The target was the MshP protein of Photobacterium damselae subsp. damselae: MTKIGWSSQNTTTKEVLAERAWLTAHSANEVLLTQIFPLGQPHNSDETACKALLFKPQDWFNCEAKVSCESRKISHDHQQITEYKLSSTATCGSKNITMIRTQEVWARGVK

The starting design was a 78-residue minibinder: QYLEIKIRQYPPPTKKELKELLKRLISAAIKLGRAISPAAALRLLELMPSNNEDVSVKSEDMEISVDKNGNITIRIKQ

The site combined a target strand, running through Thr102 to Val110, with a helix bearing Trp22, Leu23 and His26. The binder's first strand paired with the target strand through the backbones of Tyr2, Glu4, Lys6, Arg8 and Tyr10, while its first helix lay against the target helix. All structures and outcomes here were computed, and none was measured. Each design was made from, and compared with, the best design so far, initially the starting sequence.

The predicted effect of p.Glu4Phe/p.Pro11Ile/p.Arg24Lys/p.Glu46Gly was much weaker binding. No reliable complex emerged. Phenylalanine could not have kept the salt bridge from binder Glu4 to target Arg108, and glycine may have destabilized the binder's second helix.

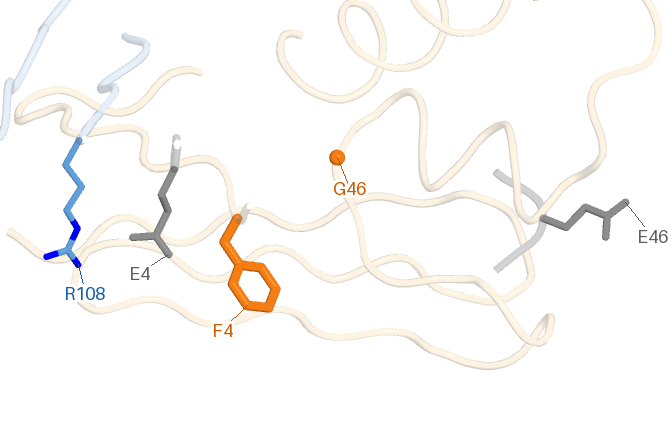
Changes p.Glu4Phe/p.Glu46Gly overlaid on the earlier pose, with old side chains gray, new ones orange and target Arg108 blue. These views use one predicted model apiece and draw its polar contacts as dashes; the text follows the consensus of the predictions, so the two can differ.

Under p.Lys6Tyr/p.Ile7Ser/p.Pro13Trp/p.Leu25Gln, predicted binding was far worse. The binder could not be placed with confidence. Its Ile7 had rested against target Gln103 and Val105, packing that a small, polar serine would probably supply poorly.

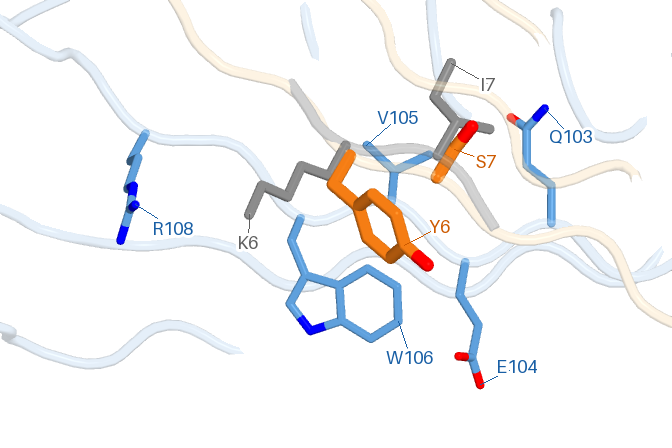
Changes p.Lys6Tyr/p.Ile7Ser with target Gln103, Val105 and Trp106.

The p.Leu3Lys/p.Lys6Leu/p.Leu21Val/p.Gln78Phe variant was predicted to bind far worse. In the binder, Lys3 still met target Phe37 and Leu6 gained packing against target Trp106, but Val21 exchanged target His26 for Trp22, and Phe78 lost target Gly40. These mixed shifts left the large decline unexplained.

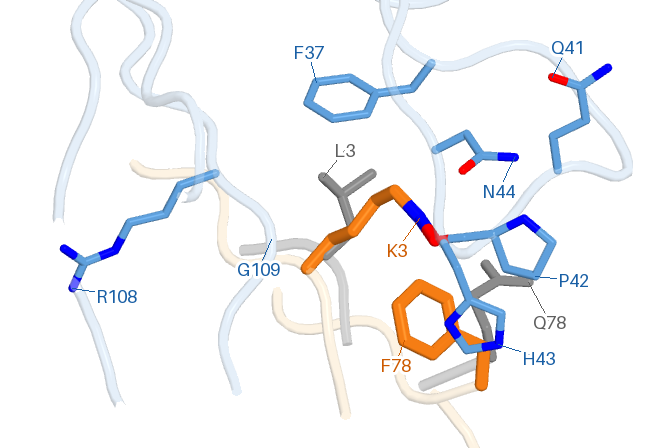
Changes p.Leu3Lys/p.Gln78Phe with target Phe37 and Pro42.

The expected effect of p.Pro11Trp/p.Glu20Tyr was much weaker binding. Binder Tyr20 replaced a repulsion from target Glu19 with packing on Leu23, and Trp11 retained contact with target Arg101. However, binder Glu17 lost its hydrogen bond to target Trp22, perhaps because the bulkier loop disturbed its surroundings.

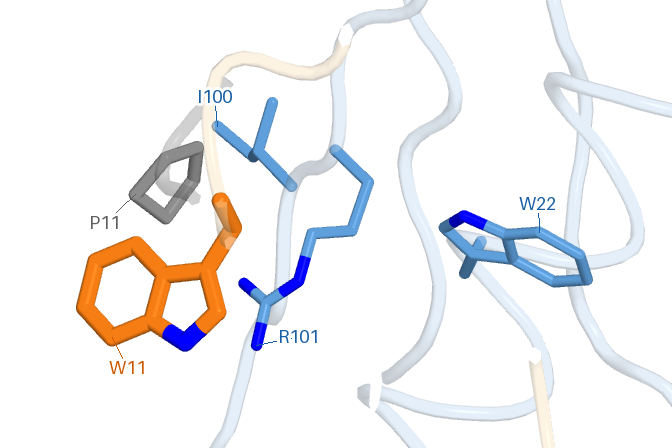
Change p.Pro11Trp with target Trp22, Ile100 and Arg101.

Under p.Leu3Gln/p.Arg8Ala/p.Gln9Phe/p.Tyr10Lys, modelled binding was worse. Strand pairing survived, but binder Phe9 lacked the glutamine's hydrogen bond to target Gln103. Binder Lys10 traded aromatic packing on target Thr102 and Glu104 for a salt bridge to the latter, apparently too little to offset the combined losses.

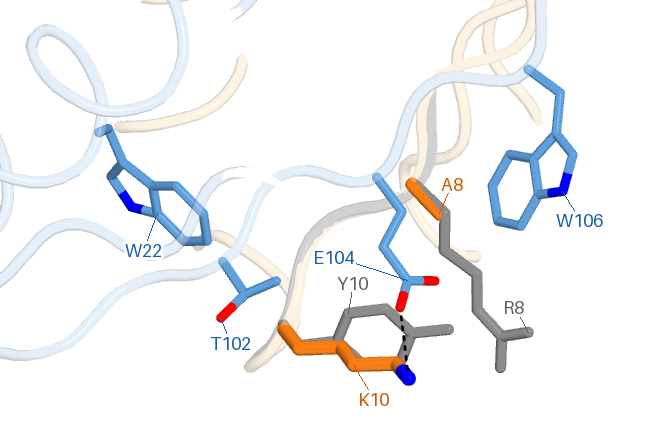
Changes p.Arg8Ala/p.Tyr10Lys with target Thr102, Glu104 and Trp106.

The p.Lys6Ala/p.Ile7Gln/p.Tyr10His/p.Pro13Asp variant was computed to bind far worse. Its placement was uncertain. Binder Ile7, Tyr10 and Pro13 had covered target Val105, Thr102 and Trp22 respectively, and more polar replacements may have suited those surfaces less well.

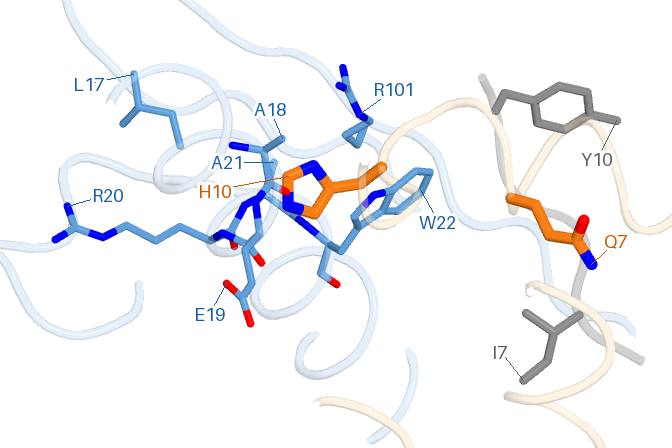
Changes p.Ile7Gln/p.Tyr10His overlaid on the earlier pose, with target Trp22 and Arg101.

The predicted effect of p.Tyr2Phe/p.Glu4Trp/p.Ile7Thr/p.Glu17Thr was much weaker binding. Binder Phe2 preserved the contacts with target Val110, whereas Trp4 lay against target Trp106 and Arg108 without the salt bridge. The short threonines lost position 7's packing on target Gln103 and position 17's hydrogen bond to target Trp22.

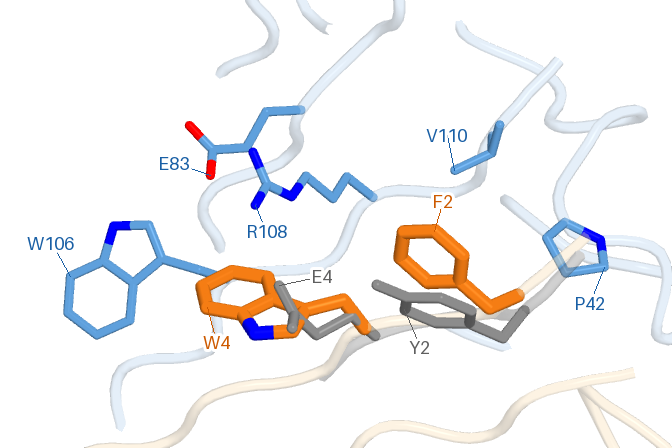
Changes p.Tyr2Phe/p.Glu4Trp with target Trp106, Arg108 and Val110.

Under p.Leu3Glu/p.Ile7Leu/p.Gln9Leu/p.Pro13Gly, expected binding was far worse. Without a dependable complex, the causes remained conjectural: a charge beside target Phe37, no side-chain hydrogen bond to target Gln103, or a more flexible binder loop.

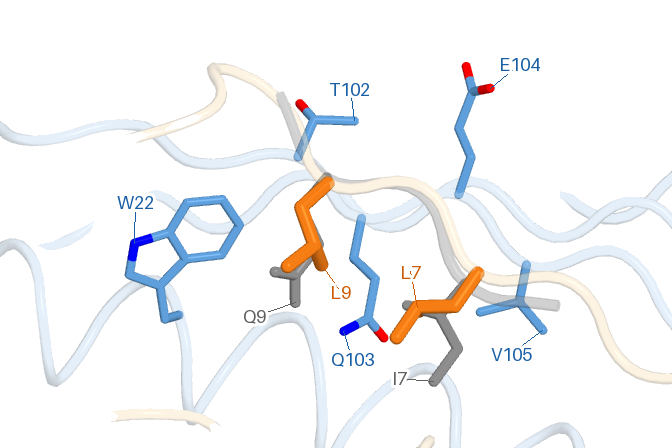
Changes p.Ile7Leu/p.Gln9Leu with target Trp22, Gln103 and Val105.

The p.Leu3Ala/p.Glu17Gln variant was predicted to bind far worse. Binder Ala3 touched target Pro42 instead of Phe37, while Gln17 kept both its hydrogen bond and its packing with target Trp22. Lost hydrophobic cover on Phe37 was a plausible cause, although removal of the charge at position 17 could also have mattered.

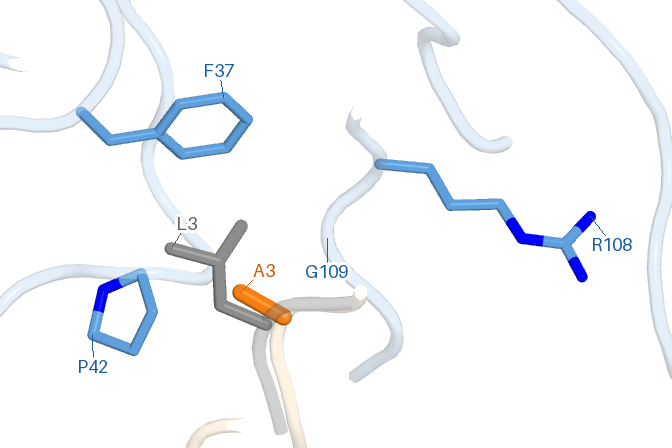
Change p.Leu3Ala with target Phe37 and Pro42.

The computed effect of p.Leu3Glu/p.Glu4Tyr/p.Lys6Phe/p.Gln78Val was much weaker binding. No trustworthy arrangement was found. The changes removed both the hydrophobic partner of target Phe37 and the acidic partner of target Arg108, which may have loosened that end of the binder strand.

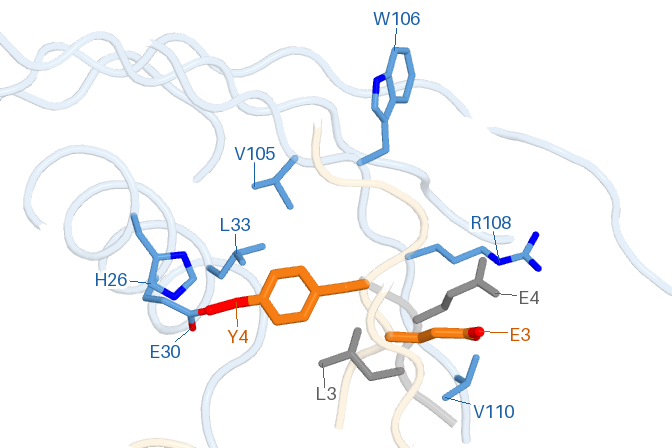
Changes p.Leu3Glu/p.Glu4Tyr with target Leu33, Trp106 and Arg108.

Under p.Gln1Asn/p.Glu53Lys, predicted binding was essentially unaffected. The binder's terminal Asn1 stayed against target Lys111 but lost the hydrogen bond to His43, suggesting that this bond was dispensable. Binder loop position 53 made no lasting contact with either charge.

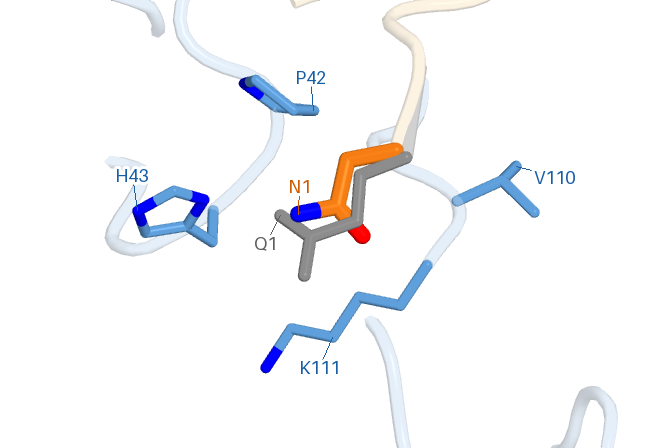
Change p.Gln1Asn with target His43 and Lys111.

The p.Lys6Phe/p.Gln9Leu/p.Pro11Ile/p.Glu17Leu variant was expected to bind far worse. The new side chains all found packing, on target Trp106, Gln103, Arg101 and Trp22 among others. Yet hydrogen bonds to target Gln103 and Trp22 disappeared, as did the backbone bond from binder Tyr10 to target Thr102. Hydrophobic contact seemed a poor substitute.

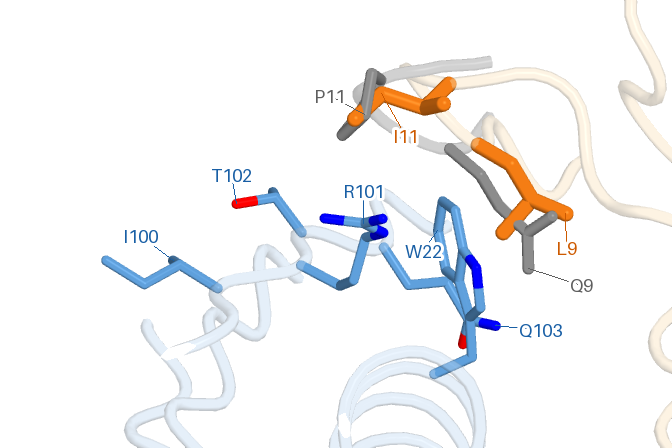
Changes p.Gln9Leu/p.Pro11Ile with target Trp22, Arg101 and Gln103.

The predicted effect of p.Leu32Tyr/p.Ile74Met was neither stronger nor weaker binding. Tyr32, on the binder's first helix, only grazed target Thr34, where leucine had made no stable contact. Position 74, in the binder's fourth strand, stayed out of the interface.

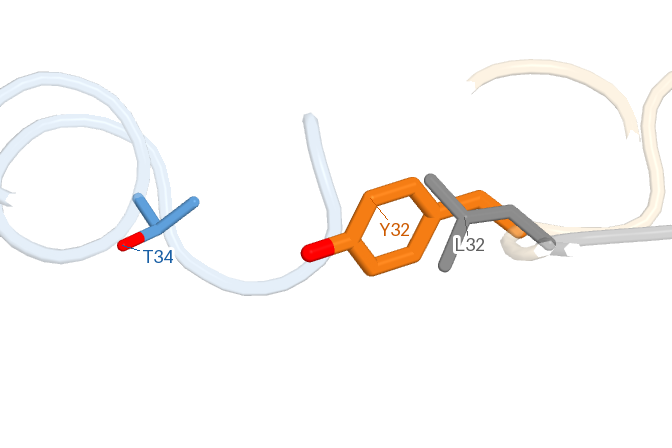
Change p.Leu32Tyr with target Thr34.

Under p.Gln1Asn/p.Ile26Val, modelled binding was about the same. Binder Asn1 this time kept the hydrogen bond to target His43, and binder helix position 26 remained without a steady partner. The starting sequence was still the best design so far.

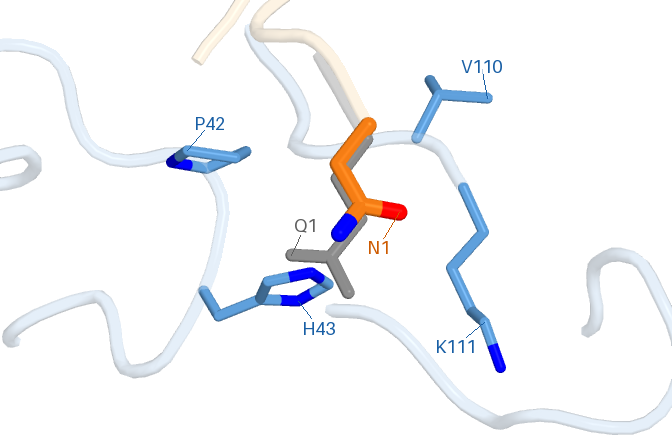
Change p.Gln1Asn with target Pro42, His43 and Lys111.

The p.Gln1Asn/p.Ala28Leu/p.Leu32Tyr/p.Ile74Met variant was predicted to bind better, and became the best design so far. Binder Leu28 packed against target Glu30, which alanine had scarcely reached, and binder Lys31 formed a salt bridge to the same residue. Binder Tyr32 now hydrogen-bonded to the backbone of target Phe37 and lay against Leu39 and Pro42, a setting suited to a ring with a polar tip. Only p.Ala28Leu was previously untried, but the other changes had never all been combined, so the gain may have been cooperative.

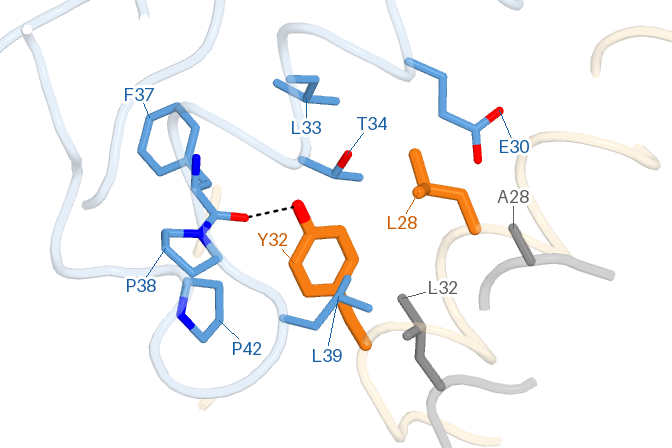
Changes p.Ala28Leu/p.Leu32Tyr with target Glu30, Phe37, Leu39 and Pro42, the old binder overlaid on the new pose.

The expected effect of p.Glu4Tyr/p.Gln9Asn/p.Tyr10Asn/p.Pro11Gly was weaker binding. Both asparagines made hydrogen bonds, but binder Tyr4 lost the salt bridge to target Arg108, Asn10 the packing on target Glu104, and Gly11 the contact with target Arg101. Target Trp22 also lost its contact with binder Pro13 and its hydrogen bond to Glu17, consistent with a slackened loop.

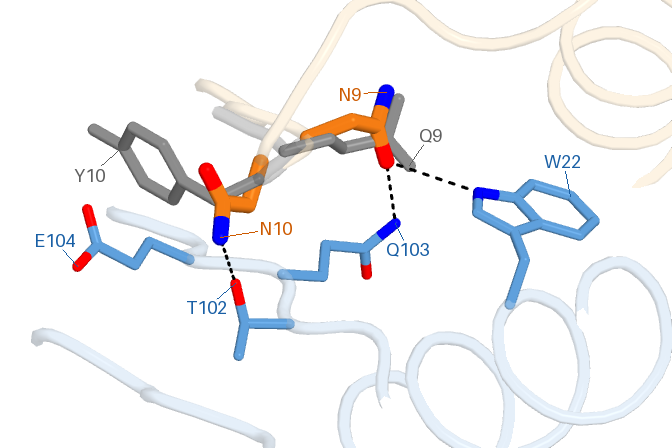
Changes p.Gln9Asn/p.Tyr10Asn with target Trp22, Thr102 and Gln103.

Under p.Pro49Leu/p.Asn52Leu, predicted binding was better, and both changes were carried forward. Neither position, in the binder's second helix and the following loop, steadily touched the target before or after. Elsewhere, binder Leu21, Leu25 and Tyr32 gained packing on target Trp22, His26 and Phe37 respectively, while the salt bridge to target Glu30 and a contact with Leu33 lapsed. An adjustment of the binder's fold was possible, but the contacts gave no direct explanation.

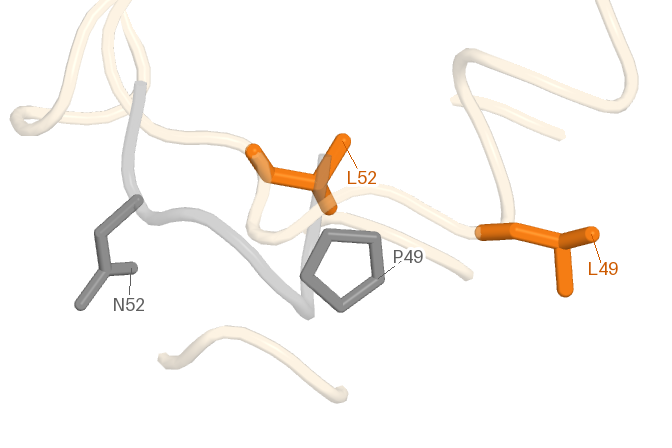
Changes p.Pro49Leu/p.Asn52Leu, the old binder overlaid on the new pose, with no target residue near enough to draw.

The p.Asn1Gln/p.Lys6Ala/p.Tyr32Lys/p.Leu47Pro variant was computed to bind worse. Binder Ala6 removed a like charge near target Arg108, but Lys32, although still bonded to the backbone of target Phe37, lost Pro42. Proline at position 47 may also have disrupted the binder's second helix.

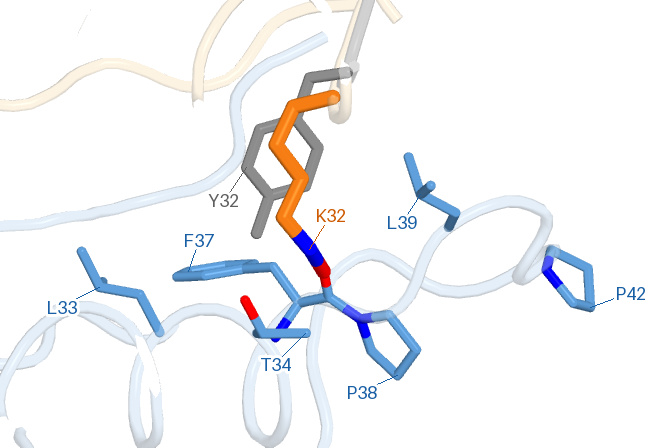
Change p.Tyr32Lys with target Phe37, Leu39 and Pro42.

The predicted effect of p.Pro13Phe/p.Glu17Phe was much weaker binding. Binder Phe13 hardly met target Trp22, where proline had packed, and Phe17 touched target Trp22 and Leu23 without the former hydrogen bond. Binder Leu21 and Leu25 lost their newly gained contacts, suggesting that the bulky rings displaced the helix.

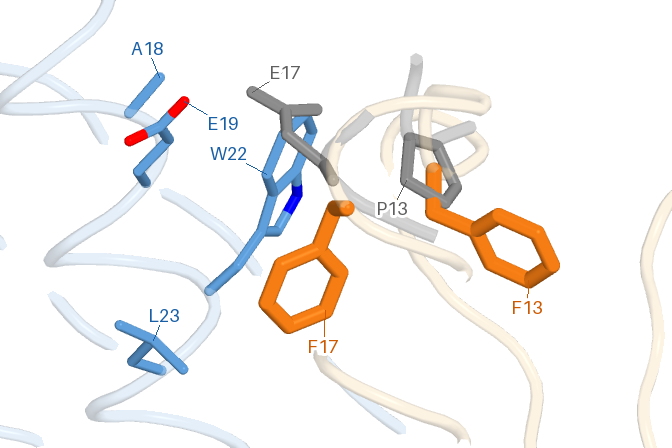
Changes p.Pro13Phe/p.Glu17Phe with target Trp22 and Leu23.

The best design overall carried p.Gln1Asn/p.Ala28Leu/p.Leu32Tyr/p.Pro49Leu/p.Asn52Leu/p.Ile74Met, had a confidently modelled interface, and was predicted to bind far better than the start: NYLEIKIRQYPPPTKKELKELLKRLISLAIKYGRAISPAAALRLLELMLSNLEDVSVKSEDMEISVDKNGNITMRIKQ

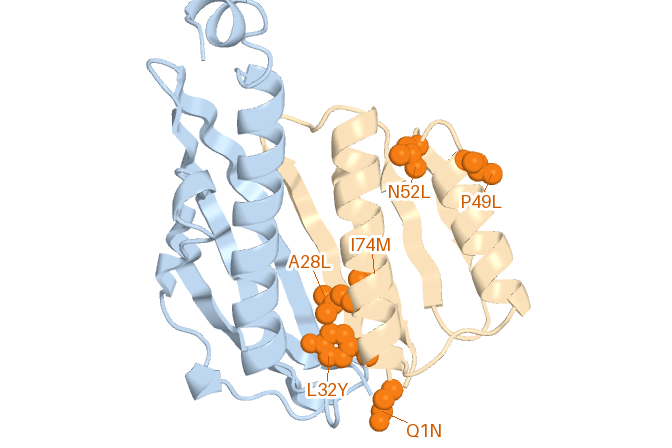
The final complex, with the target pale blue, the binder pale orange and side chains differing from the start as orange spheres.

The predictions favored a binder strand paired with the target through positions 2, 4, 6, 8 and 10. Along it, they favored hydrophobic Leu3 against target Phe37, acidic Glu4 opposite target Arg108, branched Ile7 and hydrogen-bonding Gln9 at target Gln103, and aromatic Tyr10 over target Thr102 and Glu104. Around target Arg101 and Trp22, they preferred the binder's compact Pro11 and Pro13, with Glu17 as a hydrogen-bond acceptor. On the binder's first helix, they favored leucines at 21, 25 and 28 along target Trp22, His26 and Glu30, followed by Tyr32 against the target's Phe37 loop. Away from the interface, binder Leu49 and Leu52 helped as a pair.

Because changes always came in groups, these preferences remained inferences. Designs fared poorly in the predictions when they carried small or polar residues at binder positions 3 or 7, aromatics at 4, hydrophobics at 9, or any of the replacements tried for Pro11, Pro13 or Glu17. The favored course was to preserve the strand and its adjoining loop while extending the helix's contact with the target.